User: The target is bacterial dTMP kinase: MSSKLCPKIILEGTRLTLKTEIAFALNEHPRIVGPRRYQYHSPVISAEWCAFTNYPWGRGLINFEPQEEELAMETYRTWARLFELLKYYSWIIDRFHISTVAYQLQAHGRRYDFRWLEERLMPLGFHVVFCTRKPESFARAREERIKVSGKPSQYDNVDVFVNEQELVRSLVGGSLLPHMELDISDSNVPKAVERIADWLESVGGLYAQY
The starting antibody Fv, numbered sequentially along each chain, is: VH: QVQLQESGPGLVAPSQSLSITCTVSGFSLTNYFFNWVRQPPGKGLEWLGMIITKVLPFYNSALKSRLSISKDNSKSQVFLKMNSLHTDDTARYYCARDDYDEMDYWGQGTTLTVSS VL: DIVLTQSPASLSASVGETVTITCRASGNIGKSVAWYQQKQGKSPQLLVYYADKLADGVPSRFSGSGSGTQYSLKINSLQPDDFGSYYCQHNYNVDDTFGGGTKLEIK

A model of the two together, with the target as the first chain:
Amino acid sequence: MSSKLCPKIILEGTRLTLKTEIAFALNEHPRIVGPRRYQYHSPVISAEWCAFTNYPWGRGLINFEPQEEELAMETYRTWARLFELLKYYSWIIDRFHISTVAYQLQAHGRRYDFRWLEERLMPLGFHVVFCTRKPESFARAREERIKVSGKPSQYDNVDVFVNEQELVRSLVGGSLLPHMELDISDSNVPKAVERIADWLESVGGLYAQY
Amino acid sequence: QVQLQESGPGLVAPSQSLSITCTVSGFSLTNYFFNWVRQPPGKGLEWLGMIITKVLPFYNSALKSRLSISKDNSKSQVFLKMNSLHTDDTARYYCARDDYDEMDYWGQGTTLTVSS
Amino acid sequence: DIVLTQSPASLSASVGETVTITCRASGNIGKSVAWYQQKQGKSPQLLVYYADKLADGVPSRFSGSGSGTQYSLKINSLQPDDFGSYYCQHNYNVDDTFGGGTKLEIK
């Protein structure tokens, strides 16, 4: 194969679904970034998206307040433009517009429309990987996270994650972008990355077609 | 093919409760939001509420104290309950699928008459 | 709560005329407006979403426009089949309220 690896991957899912671990593993995997000796490194866009304030746990692209709406939409337009200019570049994005829709709906009752964004991303070959867990798996993942968390009370109610996952599943199902659901209940990140690569290969998402 | 079908009691006495079921087919219930809309005879459309997940309903604020919307994903059904019925609640009741952007498929509706 | 004020409440026009129905929101709704047509005895049908995008199968003589707080549905070259009621609706948030409706009668 002489074509350049050029996958463009958006990871979506609730907390406790190992998206960040999967993003880093993708960015080191030969089927995604090429052989280690000759690899072309893909940038990993931060999972936090806390760029609108100059302090930790601040606001950003996903969790902005209503007065920051225009800044968030300008940021999305700017990213879309950058992706169009750098169309042969690989991208691994830890949460994007689907996470914004889910957050803004739950936090503010606001129904943002990102069809315009998906219409721009679709011809560029963006693919969505929706990371999920079985309900019982959330309880176990919570127990492990509580042991190392500085804020264990944030995991008090597993049903919050199960119901948020249903919301995100509905939003992913309505996406114009090609998407897969990835069950990470076994917490096996290497296997998850192989499944992502297998899927991308099967749908033509690994290489540019321009 | 996408279908939504409402079924309800047809005639109910004042002060009693309404229960209407929307049965869906041709698509997965978990991929969409669902709205309830009613239309009194000769009048306009009134949004009653929606359900996003089994624990995330939203209601018309004027009717909130009397409404309950729920769903059962395994039965492909969405439910509307309304308590303390008045004759003013006489209307045709619709369920509508919502793909996040718009109500793209509507049932044919079911008529409820509230009368002694 | 966002309130939609739709005007006129009723409208008579002849076949071939162009009509415009307006919908005013009590606050900025960011083009999150849909228009529905309801023919007598039938369920509502979607015509326009996101203020100006036609739903599949809708004739191009229908068009939507607007932004902010002011929105319009325009019907060019009225046909006999366009008789019925028209409703605007917002989906800016989870309070999916309808306008009061416009009854379009063909002279």

Expert: All structures and binding outcomes here are computational estimates, and none has been measured.

User: Evaluate H:D98->E + H:Y100->N + L:N93->E against the starting parent sequence. H: and L: mark the antibody's heavy and light chains; unprefixed residues are the target's.

Expert: In CDR-H3, H:D98 forms a salt bridge with R111, while H:Y100 packs against V101, R111, Y112 and L171 and hydrogen-bonds to R111 and Y112. L:N93 in CDR-L3 grazes the G109–R111 loop. The variant probably underperforms the parent sequence. H:E98 keeps the bridge, but H:N100 shifts toward R115 and G174, and L:Y92 loses a hydrogen bond to R110. This rearrangement may be the cost, though no single swap can be blamed.

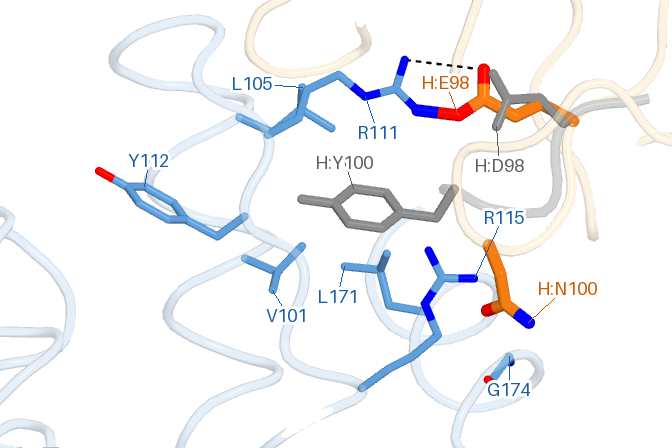
H:Y100->N and H:D98->E near R111, Y112 and R115, with old side chains gray, new ones orange and target residues blue. These views use one predicted model apiece and draw its polar contacts as dashes; the text goes by what most predictions agree on, which may be fewer bonds.

User: Should I prioritize H:Y100->L + L:S32->G?

Expert: H:Y100 has the contacts just described, and L:S32 in CDR-L1 has no stable partner. No, predicted binding falls sharply. The variant has no reliable pose, so contacts cannot explain the drop.

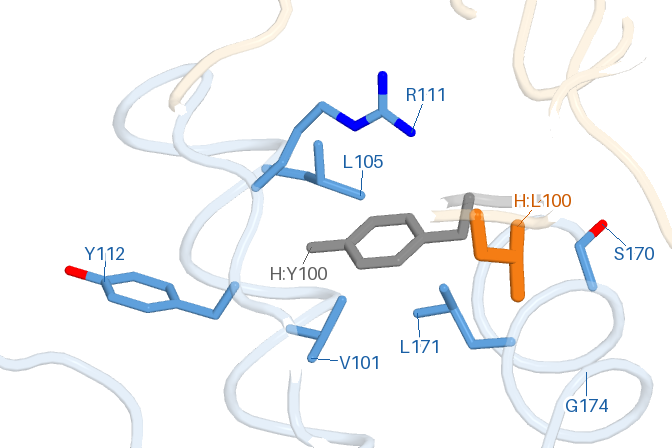
H:Y100->L with V101, R111, Y112 and L171.

User: What is your best estimate for H:Y100->N alone: does it strengthen, weaken or preserve binding?

Expert: This isolates the tyrosine lying between V101, L171 and the target loop. Binding is roughly preserved, by this estimate, and the parent sequence stays. Asparagine loses the packing but keeps the backbone hydrogen bond to R111, suggesting that the ring is dispensable here.

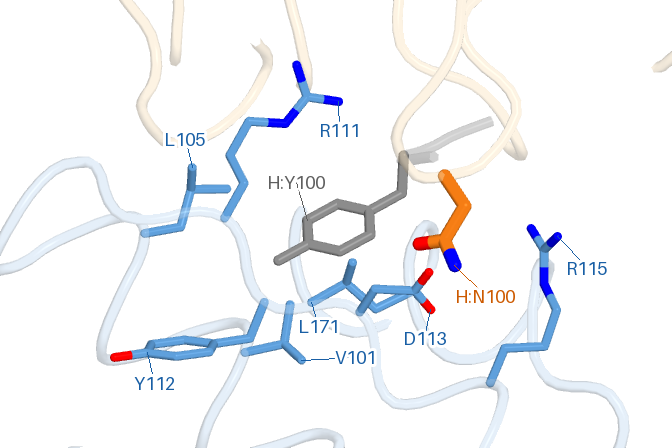
H:Y100->N with V101, R111, Y112 and L171.

User: How does H:D98->E + L:V94->A compare with the parent sequence?

Expert: H:D98 pairs with R111. L:V94 in CDR-L3 rests on G109 and R111, bonding backbone to backbone with G109. The variant probably outperforms the parent sequence and replaces it. Those contacts survive, while H:T30, H:K54 and H:F58 gain packing on E166, N163 and L105, respectively. A longer acid and a smaller side chain may let the antibody settle closer, but their contributions are not separated.

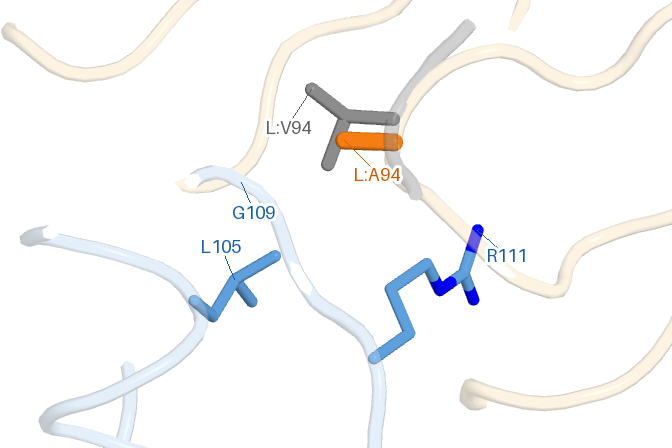
L:V94->A with L105, G109 and R111.

User: Is H:V55->H + L:Y49->D + L:Y92->N worth prioritizing?

Expert: H:V55 in CDR-H2 packs on N163, and framework L:Y49 skims R115. L:Y92 in CDR-L3 lies against R110 and hydrogen-bonds to it and to R111's backbone. No, binding is expected to fall. H:H55 still meets N163 and L:D49 gains a salt bridge with R115, but L:N92 lets go of the loop, and H:F33 leaves L105 and L167. These losses plausibly outweigh the new charge pair.

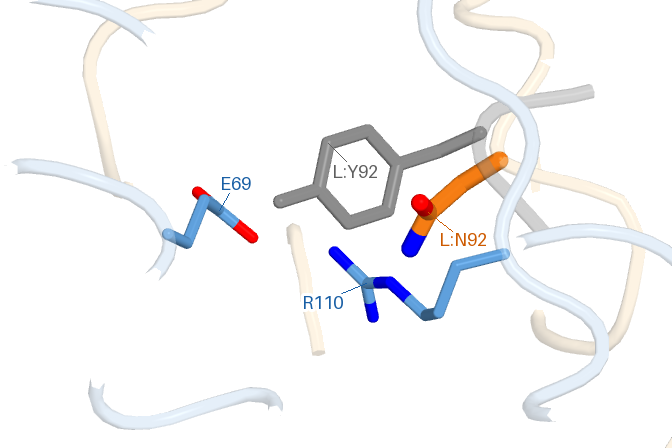
L:Y92->N with E69 and R110.

User: Would H:Y32->L strengthen, weaken or preserve binding?

Expert: H:Y32 in CDR-H1 only brushes S170. The swap weakens binding, by this estimate. Leucine makes no stable contact, and neighboring H:F33 loses L105 and L167. The tyrosine may help position its loop against those helical leucines.

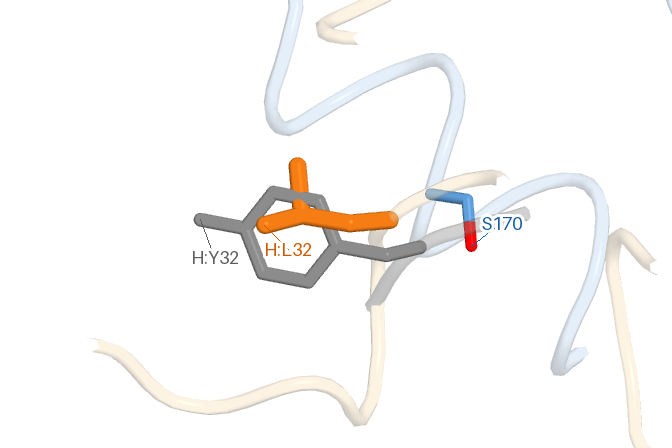
H:Y32->L with S170.

User: Evaluate H:Y32->R + L:Y50->I + L:Y92->D.

Expert: H:Y32 borders S170, L:Y50 in CDR-L2 packs on D113, and L:Y92 holds R110 and R111. The variant probably underperforms the parent sequence by a wide margin. No dependable pose emerges, so harm from removing these rings together is only an inference.

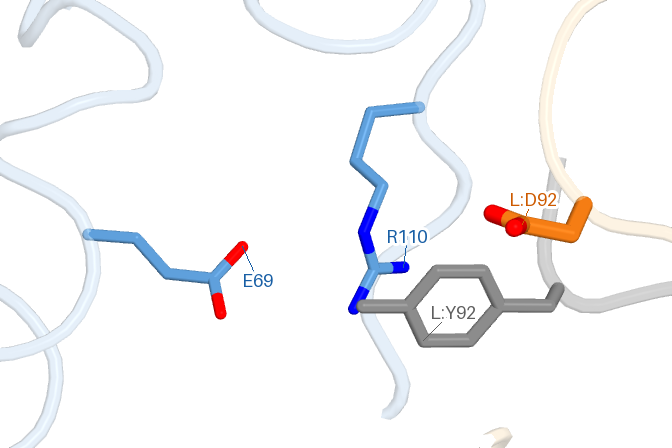
L:Y92->D with E69 and R110, the variant laid onto the earlier design's pose.

User: Should I prioritize H:N31->D + H:Y100->N + L:Y92->F?

Expert: H:N31 in CDR-H1 makes a backbone hydrogen bond to S170, while H:Y100 and L:Y92 both bond to R111. No, predicted binding falls. H:D31 loses its bond, H:N100 turns to R115, and L:F92 keeps its packing and backbone bonds but lacks the hydroxyl's bond to R110. Since H:Y100->N was neutral earlier, the other swaps or the combination may be responsible.

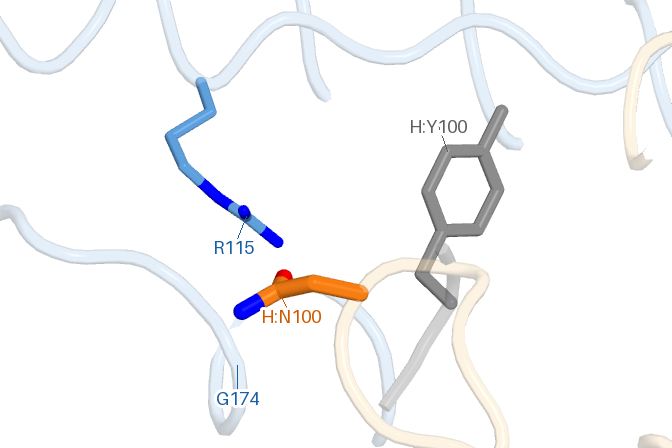
H:Y100->N with R115 and G174, the old binder laid onto the new pose.

User: What is your estimate for H:I52->L?

Expert: H:I52 in CDR-H2 packs on L105. The swap is predicted to weaken binding. Leucine reaches both L105 and L167, but H:F33 and H:F58 lose L105, and H:K54 loses N163. Moving the side chain's branch point probably disturbs the neighbors' fit, despite similar hydrophobicity.

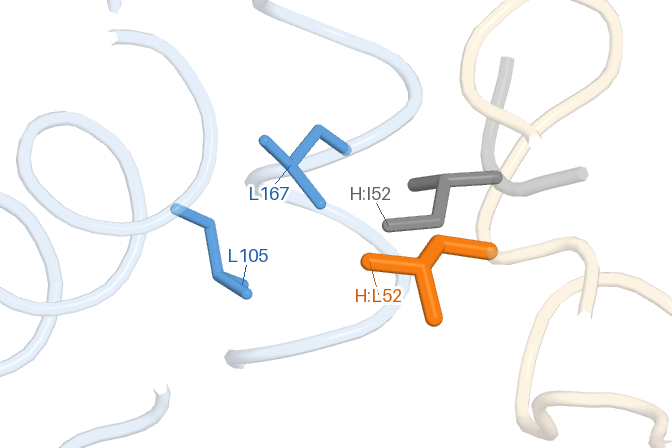
H:I52->L with L105 and L167.

User: Evaluate H:F33->Q + L:N93->H.

Expert: H:F33 in CDR-H1 covers L105, L167 and S170, whereas L:N93 lightly touches the target loop. The variant probably falls far below the parent sequence, and its pose is uncertain. Polar glutamine would be a poor cover for leucines, although histidine may also contribute.

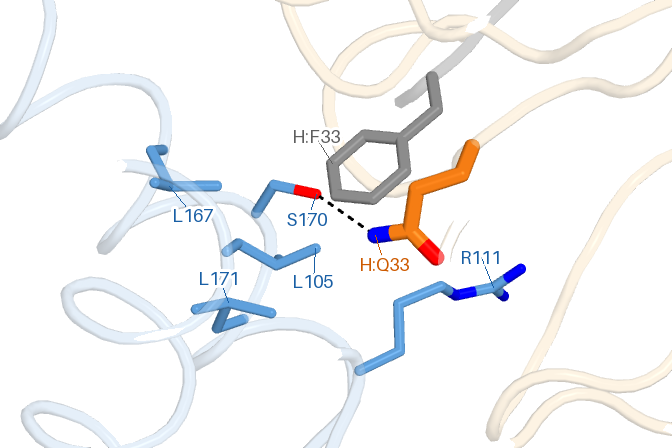
H:F33->Q with L105, L167 and S170.

User: Does L:N91->Y deserve priority?

Expert: L:N91 in CDR-L3 just reaches R111. No, binding is expected to drop. Tyrosine only grazes R111 and D113; elsewhere, H:E102 gains a salt bridge with R115 and H:K54 loses N163. These contacts do not clearly explain the result.

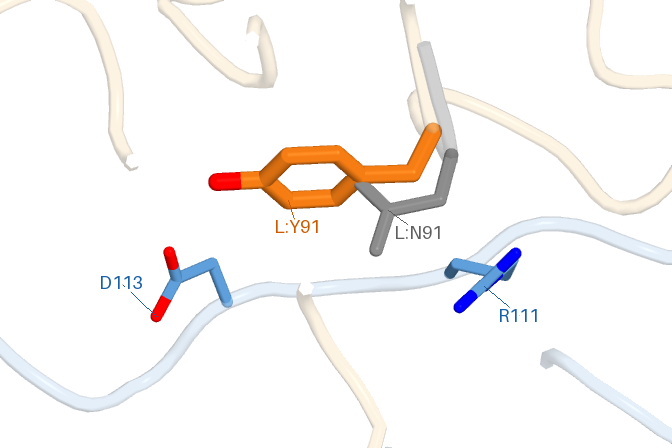
L:N91->Y with R111 and D113.

User: Would H:V55->R + L:G30->K + L:S32->W strengthen, weaken or preserve binding?

Expert: H:V55 rests on N163, and neither CDR-L1 residue has a stable partner. The swaps strengthen binding greatly, by this estimate, giving a new parent sequence. H:R55 packs along D159, V160 and N163, and both it and H:K54 form salt bridges with D159. L:K30 pairs with E69. L:W32 spreads over R111, Y112 and D113 and hydrogen-bonds to R111's backbone. Complementary charges and a broad ring likely enlarge the interface enough to offset the lost L:D96 bridge to R111, though no swap is isolated.

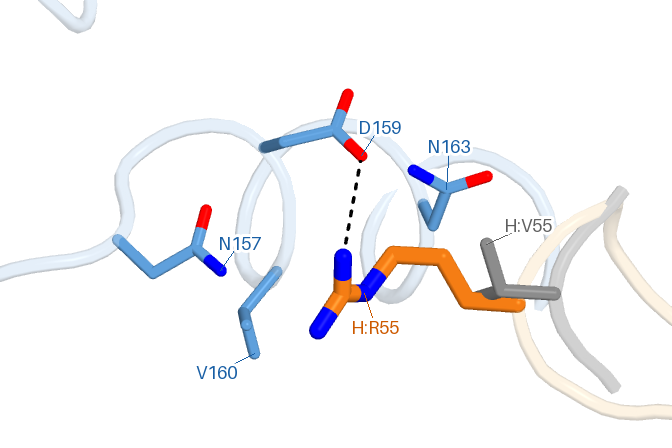
H:V55->R with D159, V160 and N163.

User: How does H:T53->Q + L:Y92->A compare?

Expert: H:T53 in CDR-H2 packs on N163, E166 and L167. L:Y92 now hydrogen-bonds to E69, packs on R110 and bonds to R111's backbone. The variant probably underperforms the parent sequence. H:Q53 gains a hydrogen bond to Q106 but leaves E166 and L167, L:A92 keeps only the backbone bond, and H:K54 loses D159. Reduced packing on both chains is a plausible cause.

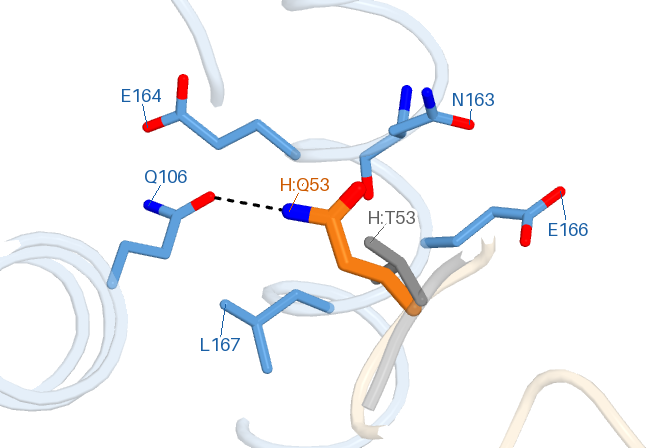
H:T53->Q with Q106, N163, E166 and L167.

User: Should I prioritize H:I52->A + H:D101->S + L:D96->F?

Expert: H:I52 now covers L105 and L167, H:D101 in CDR-H3 pairs with R115, and L:D96 in CDR-L3 grazes R111. No, predicted binding falls. The pose shifts, with H:S101 and L:F96 packing on R111 and H:A52 scarcely reaching the leucines. Losing both hydrophobic bulk and the R115 bridge may explain this.

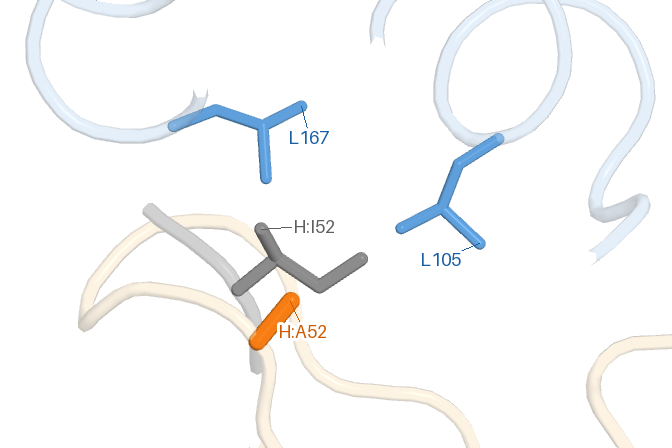
H:I52->A with L105 and L167.

User: What is your best estimate for H:K54->S?

Expert: H:K54 in CDR-H2 forms a salt bridge with D159 and packs on N163. The swap is predicted to strengthen binding and is carried forward. Serine hydrogen-bonds to Q106 and packs on N163 and L167, while H:T53 moves to bond with S170. A small polar residue seems to fit between these helices well enough to repay the lost bridge.

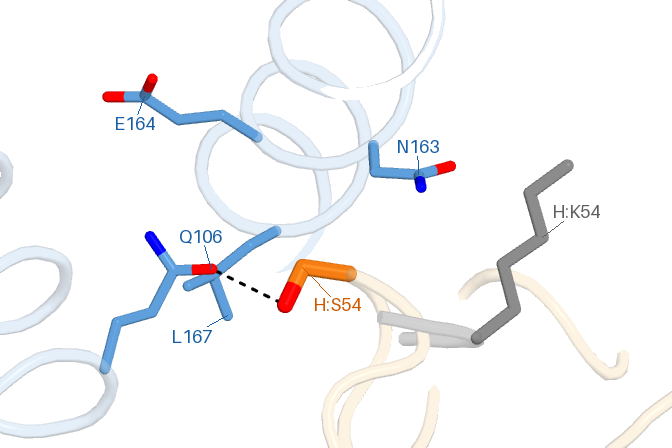
H:K54->S with Q106, N163 and L167, the old binder laid onto the new pose.

User: Which design is best overall, and what does this target want?

Expert: That last variant is best, with a confidently modelled interface and far better predicted binding than the start. It carries H:K54->S + H:V55->R + H:D98->E + L:G30->K + L:S32->W + L:V94->A.

Its sequence is: VH: QVQLQESGPGLVAPSQSLSITCTVSGFSLTNYFFNWVRQPPGKGLEWLGMIITSRLPFYNSALKSRLSISKDNSKSQVFLKMNSLHTDDTARYYCAREDYDEMDYWGQGTTLTVSS VL: DIVLTQSPASLSASVGETVTITCRASGNIKKWVAWYQQKQGKSPQLLVYYADKLADGVPSRFSGSGSGTQYSLKINSLQPDDFGSYYCQHNYNADDTFGGGTKLEIK

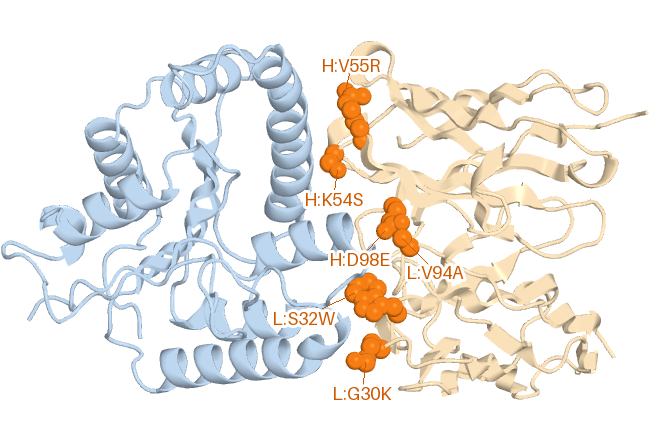
The final complex, with the target pale blue, the binder pale orange and side chains that differ from the start as orange spheres.

On the target's helices, the predictions favor hydrophobic H:F33 and H:I52 over L105 and L167, with small polar H:T53 and H:S54 bonding to S170 and Q106. Along the G109–D113 loop, they favor aromatic L:W32, L:Y50 and L:Y92, plus backbone hydrogen bonds from H:Y100 and L:A94. Charges are matched by H:E98 at R111, H:D101 at R115 and L:K30 at E69. Many of these preferences rest on combined swaps, and H:R55 is no longer among the main contacts in the final model.

The predictions argue against leucine at H:Y32 or H:I52, tyrosine at L:N91, and combinations that replace H:F33 or L:Y92. An extra salt bridge is not enough if it comes with lost packing on the leucines or the loop.